# An antibody Fv against the HMA domain of a metal-transporting ATPase

The target was the HMA domain of the zinc/cadmium/lead-transporting P-type ATPase from Escherichia coli.

Target sequence: TRYSWKVSGMDCAACARKVENAVRQLAGVNQVQVLFATEKLVVDADNDIRAQVESALQKAGYSLR

Starting Fv, numbered sequentially along each chain: VH: EVQLVQSGAEVKKPGASVKVSCKASGYTINDYIHHWVRQAPGQGLEWIGGIDAEYGQAYYRRKFQGRVTMTADTSTSTVYMELSSLRSEDTAVYYCAREDYDTYSFVSYIAYWGQGTLVTVSS VL: DVQVTQSPSSLSASVGDRVTITCRSSQSIEDKNGDNYLSWYLHKPGKAPQLLIYDASKRASGVPDRFSGSGSGTDFTLTISSLQPEDFATYYCLQDKYWPYTFGQGTKVEIK

All structures, and all judgments of whether binding rose, fell or held steady, were computed rather than measured.

## The CDR3 loops and their neighbours

The first variant, heavy p.Phe106Asp + light p.Lys97Tyr, ranked far worse than the starting design, which remained the baseline. Heavy Phe106 had lain against target Lys18, Asn21, Ala22 and Gln25, while light Lys97 had paired its backbone with target Ala13 and Ala14. The variant could not be placed reliably on the target. Replacing a ring with a small acid may have cost helix packing, but neither mutation was tested alone.

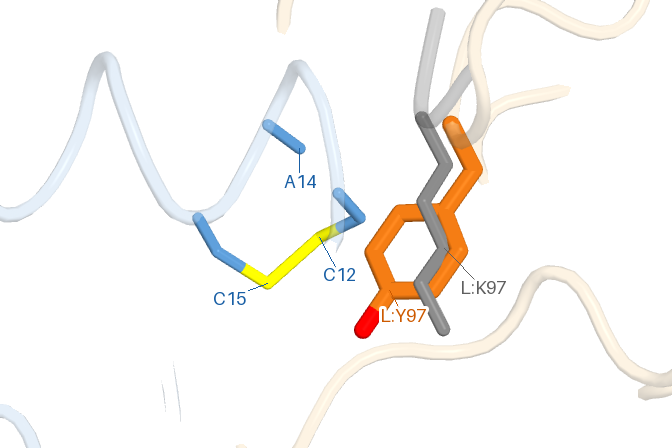
Light p.Lys97Tyr beside target Cys12, Ala14 and Cys15, with the old side chain gray, the new one orange and the target blue. In every panel, a dashed line is a polar contact in that particular model; the discussion ignores those that don't recur across predictions.

With heavy p.Glu54His + heavy p.Tyr101Leu, predicted binding was essentially unchanged, and the baseline stood. The histidine lost glutamate's hydrogen bond to target Gln31, and the leucine kept target Asn21 but no longer reached Gln25. New contacts, including a hydrogen bond from heavy Ser108 to target Arg17, may have compensated.

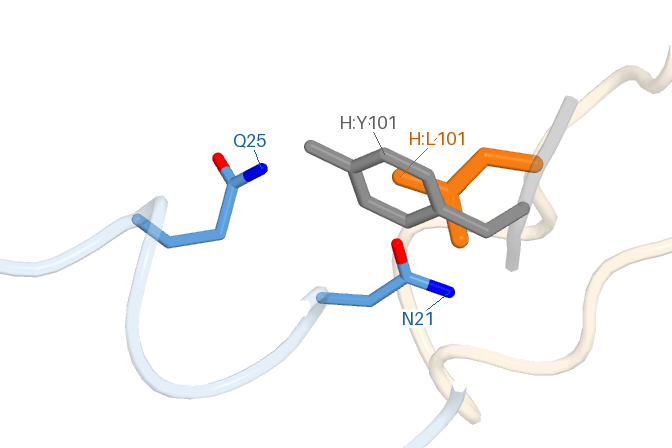
Heavy p.Tyr101Leu beside target Asn21 and Gln25.

Heavy p.Ile33His + heavy p.Phe106Tyr had a large positive predicted effect and became the baseline. Isoleucine had only rested against target Arg17; histidine kept that contact and hydrogen-bonded to both Arg17 and Glu20. Its ring can donate and accept hydrogen bonds, which plausibly suited these opposite charges. Heavy Tyr106 retained the backbone hydrogen bond to target Asn21, and heavy Glu54 gained a salt bridge to target Arg24.

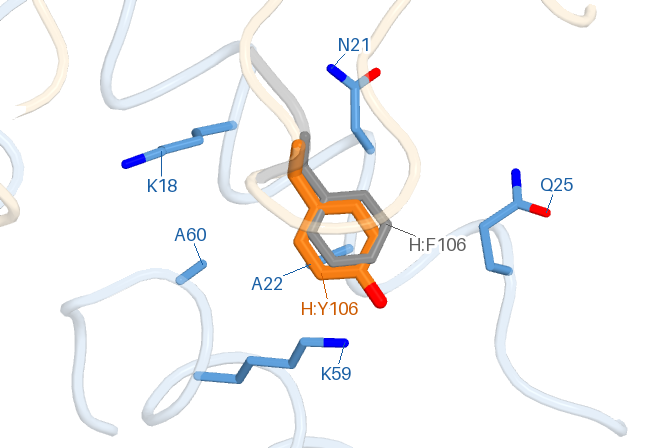
Heavy p.Phe106Tyr among target Lys18, Asn21, Ala22 and Gln25.

## CDR-H2 and the target strand

Predicted affinity increased with heavy p.Glu54Gln + heavy p.Tyr55Val, and both were carried forward. The glutamate had paired with target Arg24 but also sat near the like charge of Glu20. Neutral glutamine hydrogen-bonded to target Arg24, Gln31 and the Val32 backbone, while heavy Asp52 took over the salt bridge. The valine fitted against target Gln31 and Gln33. Less repulsion and better strand pairing probably contributed.

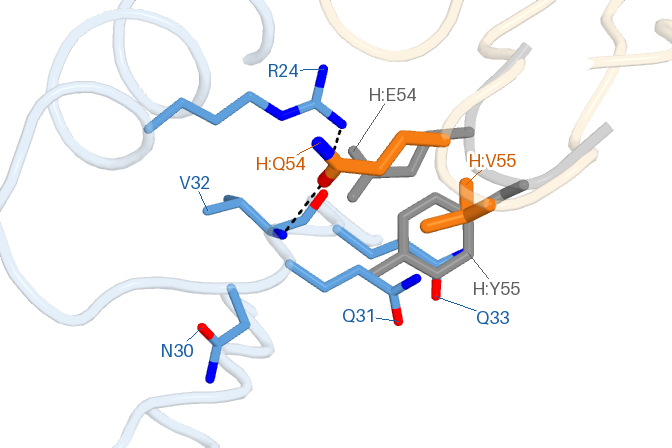
Heavy p.Glu54Gln + heavy p.Tyr55Val with target Arg24, Gln31, Val32 and Gln33.

Heavy p.Val55Trp + light p.Asp31Gln was expected to reduce affinity and was dropped. The tryptophan reached target Arg2 and Val32, but heavy Asp52 and Gln54 each lost contacts with target Arg24, suggesting that its bulk disturbed the loop. Light Gln31 exchanged a salt bridge to target Lys18 for a hydrogen bond to target Tyr62, another possible cost.

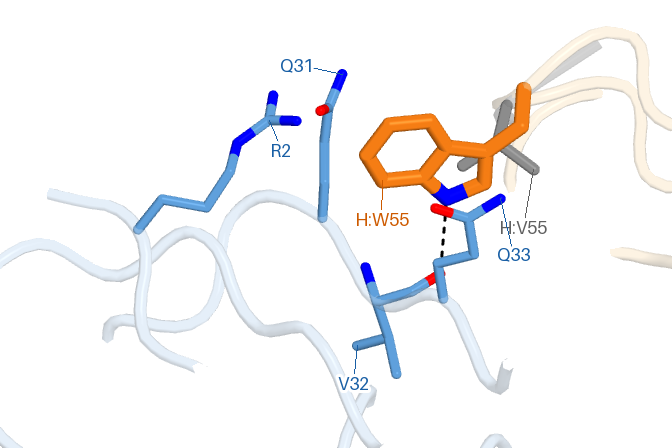
Heavy p.Val55Trp with target Arg2, Gln31, Val32 and Gln33.

## The charged helix and the Cys12 loop

For heavy p.Val107Asp + heavy p.Ser108His, the predicted effect was roughly neutral, and neither was kept. The aspartate formed a salt bridge to target Lys18, which valine had only grazed. The histidine leaned on target Ala14 and Arg17 but gave up serine's hydrogen bond to Asn21. Heavy Tyr101 also lost target Gln25, so gains and losses may have cancelled.

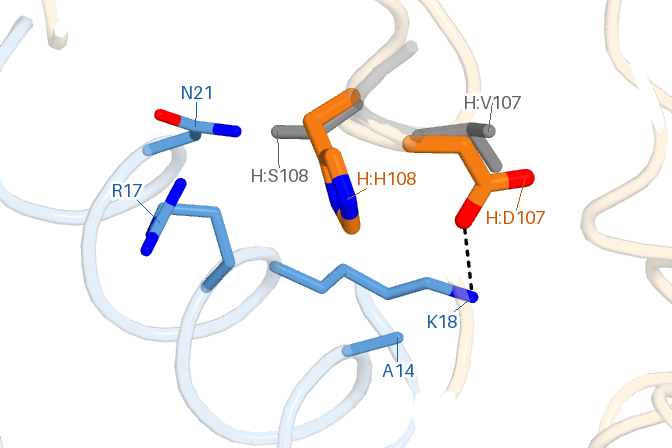
Heavy p.Val107Asp + heavy p.Ser108His with target Ala14, Arg17, Lys18 and Asn21.

Heavy p.His33Tyr + heavy p.Gln57Val ranked worse than the baseline. Tyrosine still lay against target Arg17 and Glu20 but hydrogen-bonded only to Glu20. Valine, lacking a polar side chain, could not reproduce glutamine's hydrogen bond to target Gln33. Either loss could explain the decline.

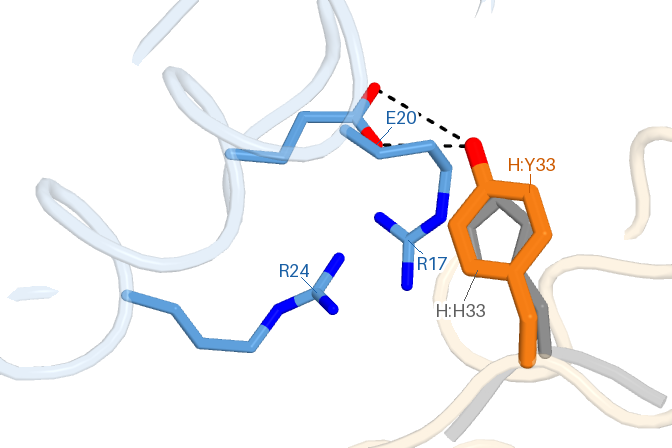
Heavy p.His33Tyr beside target Arg17, Glu20 and Arg24.

Light p.Lys97Met + light p.Trp99Thr left predicted binding about the same and was not adopted. Methionine preserved the contact with target Cys12 and the backbone hydrogen bonds to Ala13 and Ala14, which require no side-chain charge. Threonine largely lost tryptophan's contact with target Ala13, apparently at little cost.

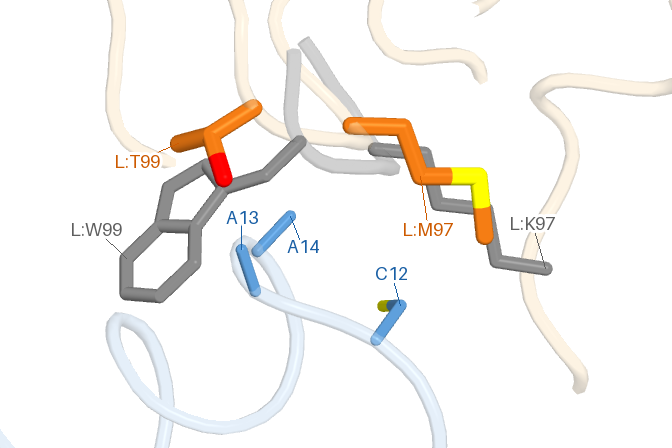
Light p.Lys97Met + light p.Trp99Thr with target Cys12, Ala13 and Ala14.

Heavy p.Tyr106Phe + light p.Lys97Met ranked level with the baseline, which stayed in place. Phenylalanine covered the same helix patch and added target Gln25 and Ala60, and methionine again preserved the backbone pairing, although heavy Asp52 and Gln54 lost target Arg24. The tyrosine hydroxyl seemed dispensable, pointing indirectly to heavy His33 as the main source of the earlier large gain.

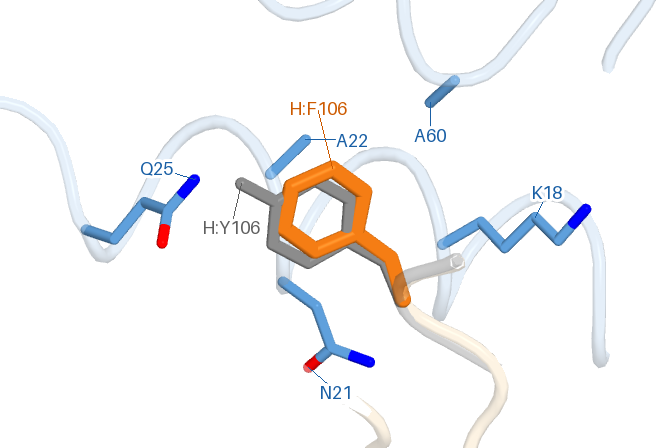
Heavy p.Tyr106Phe among target Lys18, Asn21, Ala22, Gln25 and Ala60.

## Around target Glu20 and Arg24

With heavy p.Gln54Trp + light p.Lys32Leu, predicted affinity decreased, and the variant was discarded. The tryptophan spread over target Arg2, Gln31 to Gln33 and Val42 to Asp44, but glutamine's hydrogen bonds disappeared, as did that between heavy His33 and target Arg17. The leucine lost lysine's hold on target Gly61 and Tyr62. Broader packing apparently could not replace these polar contacts.

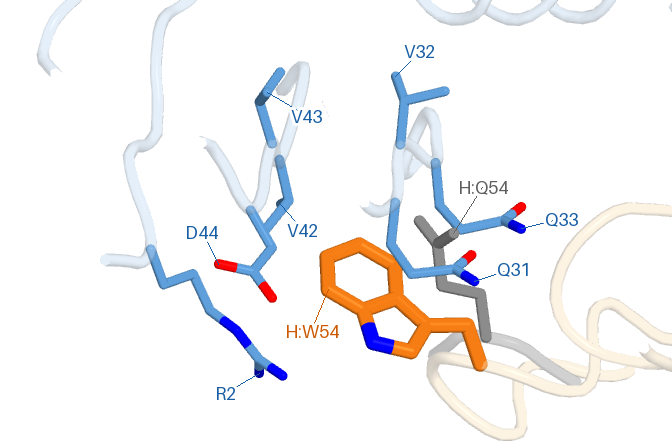
Heavy p.Gln54Trp near target Arg2, Gln31 to Gln33 and Val42 to Asp44, with the old binder overlaid on the new pose.

The predicted effect of heavy p.Asp52His + heavy p.Gln54Glu was negative, so the baseline held. Histidine removed an acid near target Glu20 and hydrogen-bonded to Glu20 and Arg24. Glutamate formed a salt bridge to target Arg24 but lost the hydrogen bonds to Gln31 and Val32. Unlike an amide, a carboxylate cannot donate to a backbone carbonyl, which may have mattered here.

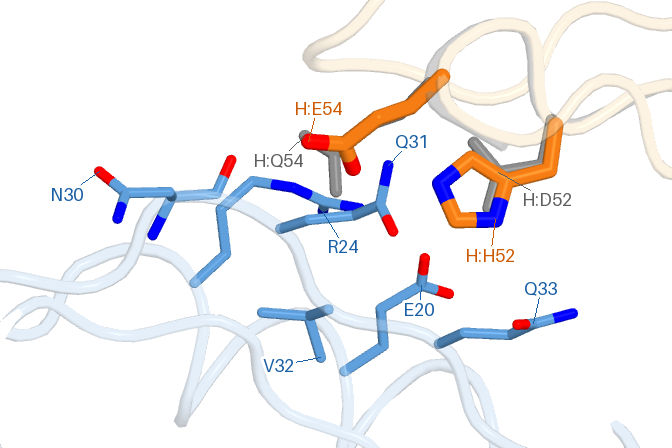
Heavy p.Asp52His + heavy p.Gln54Glu with target Glu20, Arg24, Gln31 and Val32.

Heavy p.His33Tyr + heavy p.Ser105Asp reduced predicted binding and was set aside. Tyrosine again lacked the hydrogen bond to target Arg17, while aspartate, like serine, only skimmed target Lys18. Heavy Ser108 also lost its bond to target Asn21. A second decline with a different partner mutation strengthened the case for heavy His33.

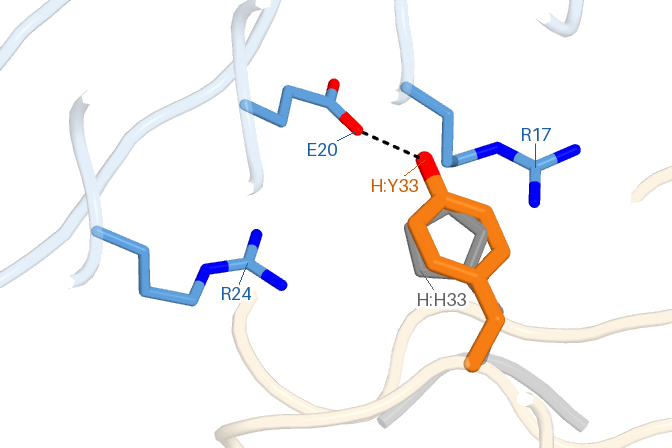
Heavy p.His33Tyr with target Arg17, Glu20 and Arg24.

## CDR-H3 and CDR-L3 along the helix

Heavy p.Gln57Arg + heavy p.Tyr101Asn made little difference to predicted affinity and was not retained. Arginine hydrogen-bonded to the target Val34 backbone in place of Gln33. Asparagine kept both the contact with target Asn21 and the hydrogen bond to Gln25, suggesting that heavy position 101 needed no aromatic ring.

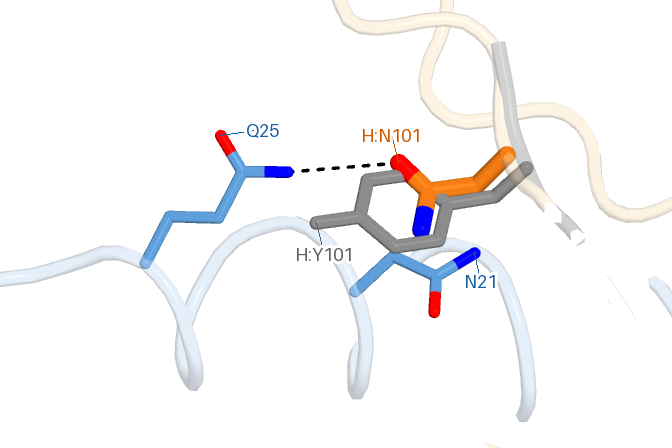
Heavy p.Tyr101Asn beside target Asn21 and Gln25.

With heavy p.Val107Glu + light p.Tyr98Asn, predicted binding was slightly improved, giving a new baseline. Asparagine stayed against target Cys12 and added a hydrogen bond to the Ala13 backbone, while light Tyr37 gained one to target Lys18. Glutamate only brushed target Lys18 and Asn21, although longer-range attraction to the lysine was possible. The two contributions were not separated.

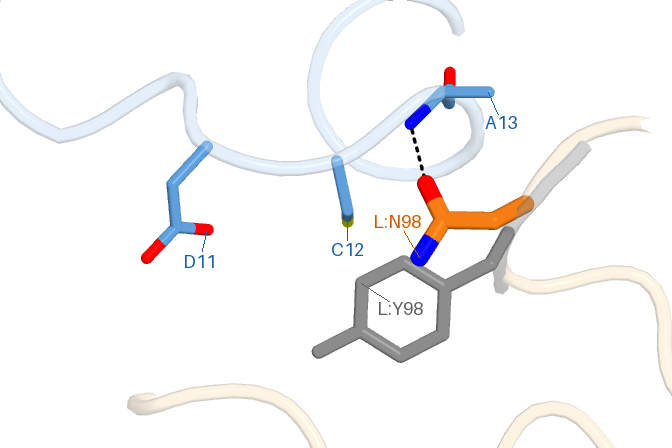
Light p.Tyr98Asn beside target Asp11, Cys12 and Ala13.

Heavy p.Tyr106Phe + light p.Asn98Ile ranked about the same as this baseline and did not replace it. Phenylalanine kept the helix contacts and added target Ala60, whereas isoleucine lost target Cys12 and the hydrogen bond to Ala13. Either that bond was worth little or the added packing offset its loss.

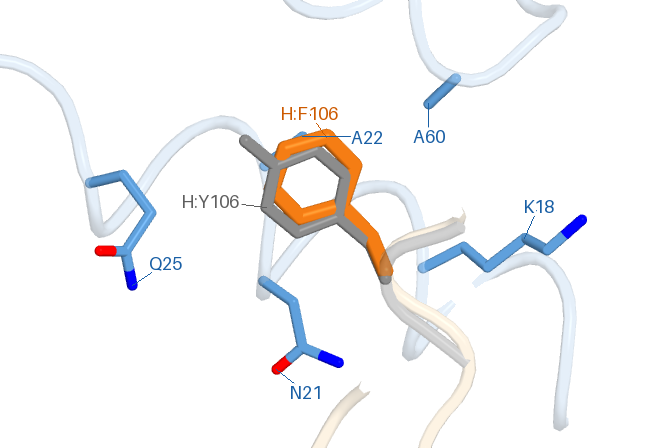
Heavy p.Tyr106Phe with target Lys18, Asn21, Ala22 and Ala60.

## The interface as a whole

The best design ranked far better than the start and had a confidently predicted interface. It carried heavy p.Ile33His + p.Glu54Gln + p.Tyr55Val + p.Phe106Tyr + p.Val107Glu, together with light p.Tyr98Asn.

Final Fv: VH: EVQLVQSGAEVKKPGASVKVSCKASGYTINDYHHHWVRQAPGQGLEWIGGIDAQVGQAYYRRKFQGRVTMTADTSTSTVYMELSSLRSEDTAVYYCAREDYDTYSYESYIAYWGQGTLVTVSS VL: DVQVTQSPSSLSASVGDRVTITCRSSQSIEDKNGDNYLSWYLHKPGKAPQLLIYDASKRASGVPDRFSGSGSGTDFTLTISSLQPEDFATYYCLQDKNWPYTFGQGTKVEIK

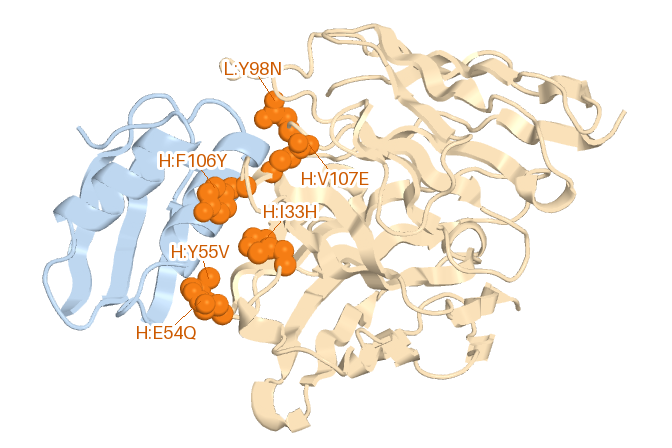
The final complex, with the target pale blue, the binder pale orange and side chains that differ from the start as orange spheres.

The predictions favored well-placed polar groups over added bulk, although paired mutations left each residue's share an inference. On the heavy chain, they favored His33 linking target Arg17 and Glu20, the neutral amide of Gln54 joining target Arg24 to the strand, and compact Val55 beside it. Either Phe or Tyr at heavy 106 covered the helix around target Asn21 and Ala22.

Acids met the target's basic residues in the favored model: heavy Glu99 at Arg17, heavy Asp52 at Arg24, and light Asp31 and Asp35 at Lys18. Light 97 held target Ala13 and Ala14 through its backbone and accepted Lys or Met, while heavy 101 and light 98 and 99 tolerated smaller side chains.

The substitutions to avoid, judging from the lower-ranked variants, were Tyr at heavy 33, Trp at heavy 54 or 55, Glu at heavy 54 and, above all, Asp at heavy 106 combined with Tyr at light 97. Removing the charges at light 31 or 32, or the polar side chain at heavy 57, also accompanied weaker predicted binding.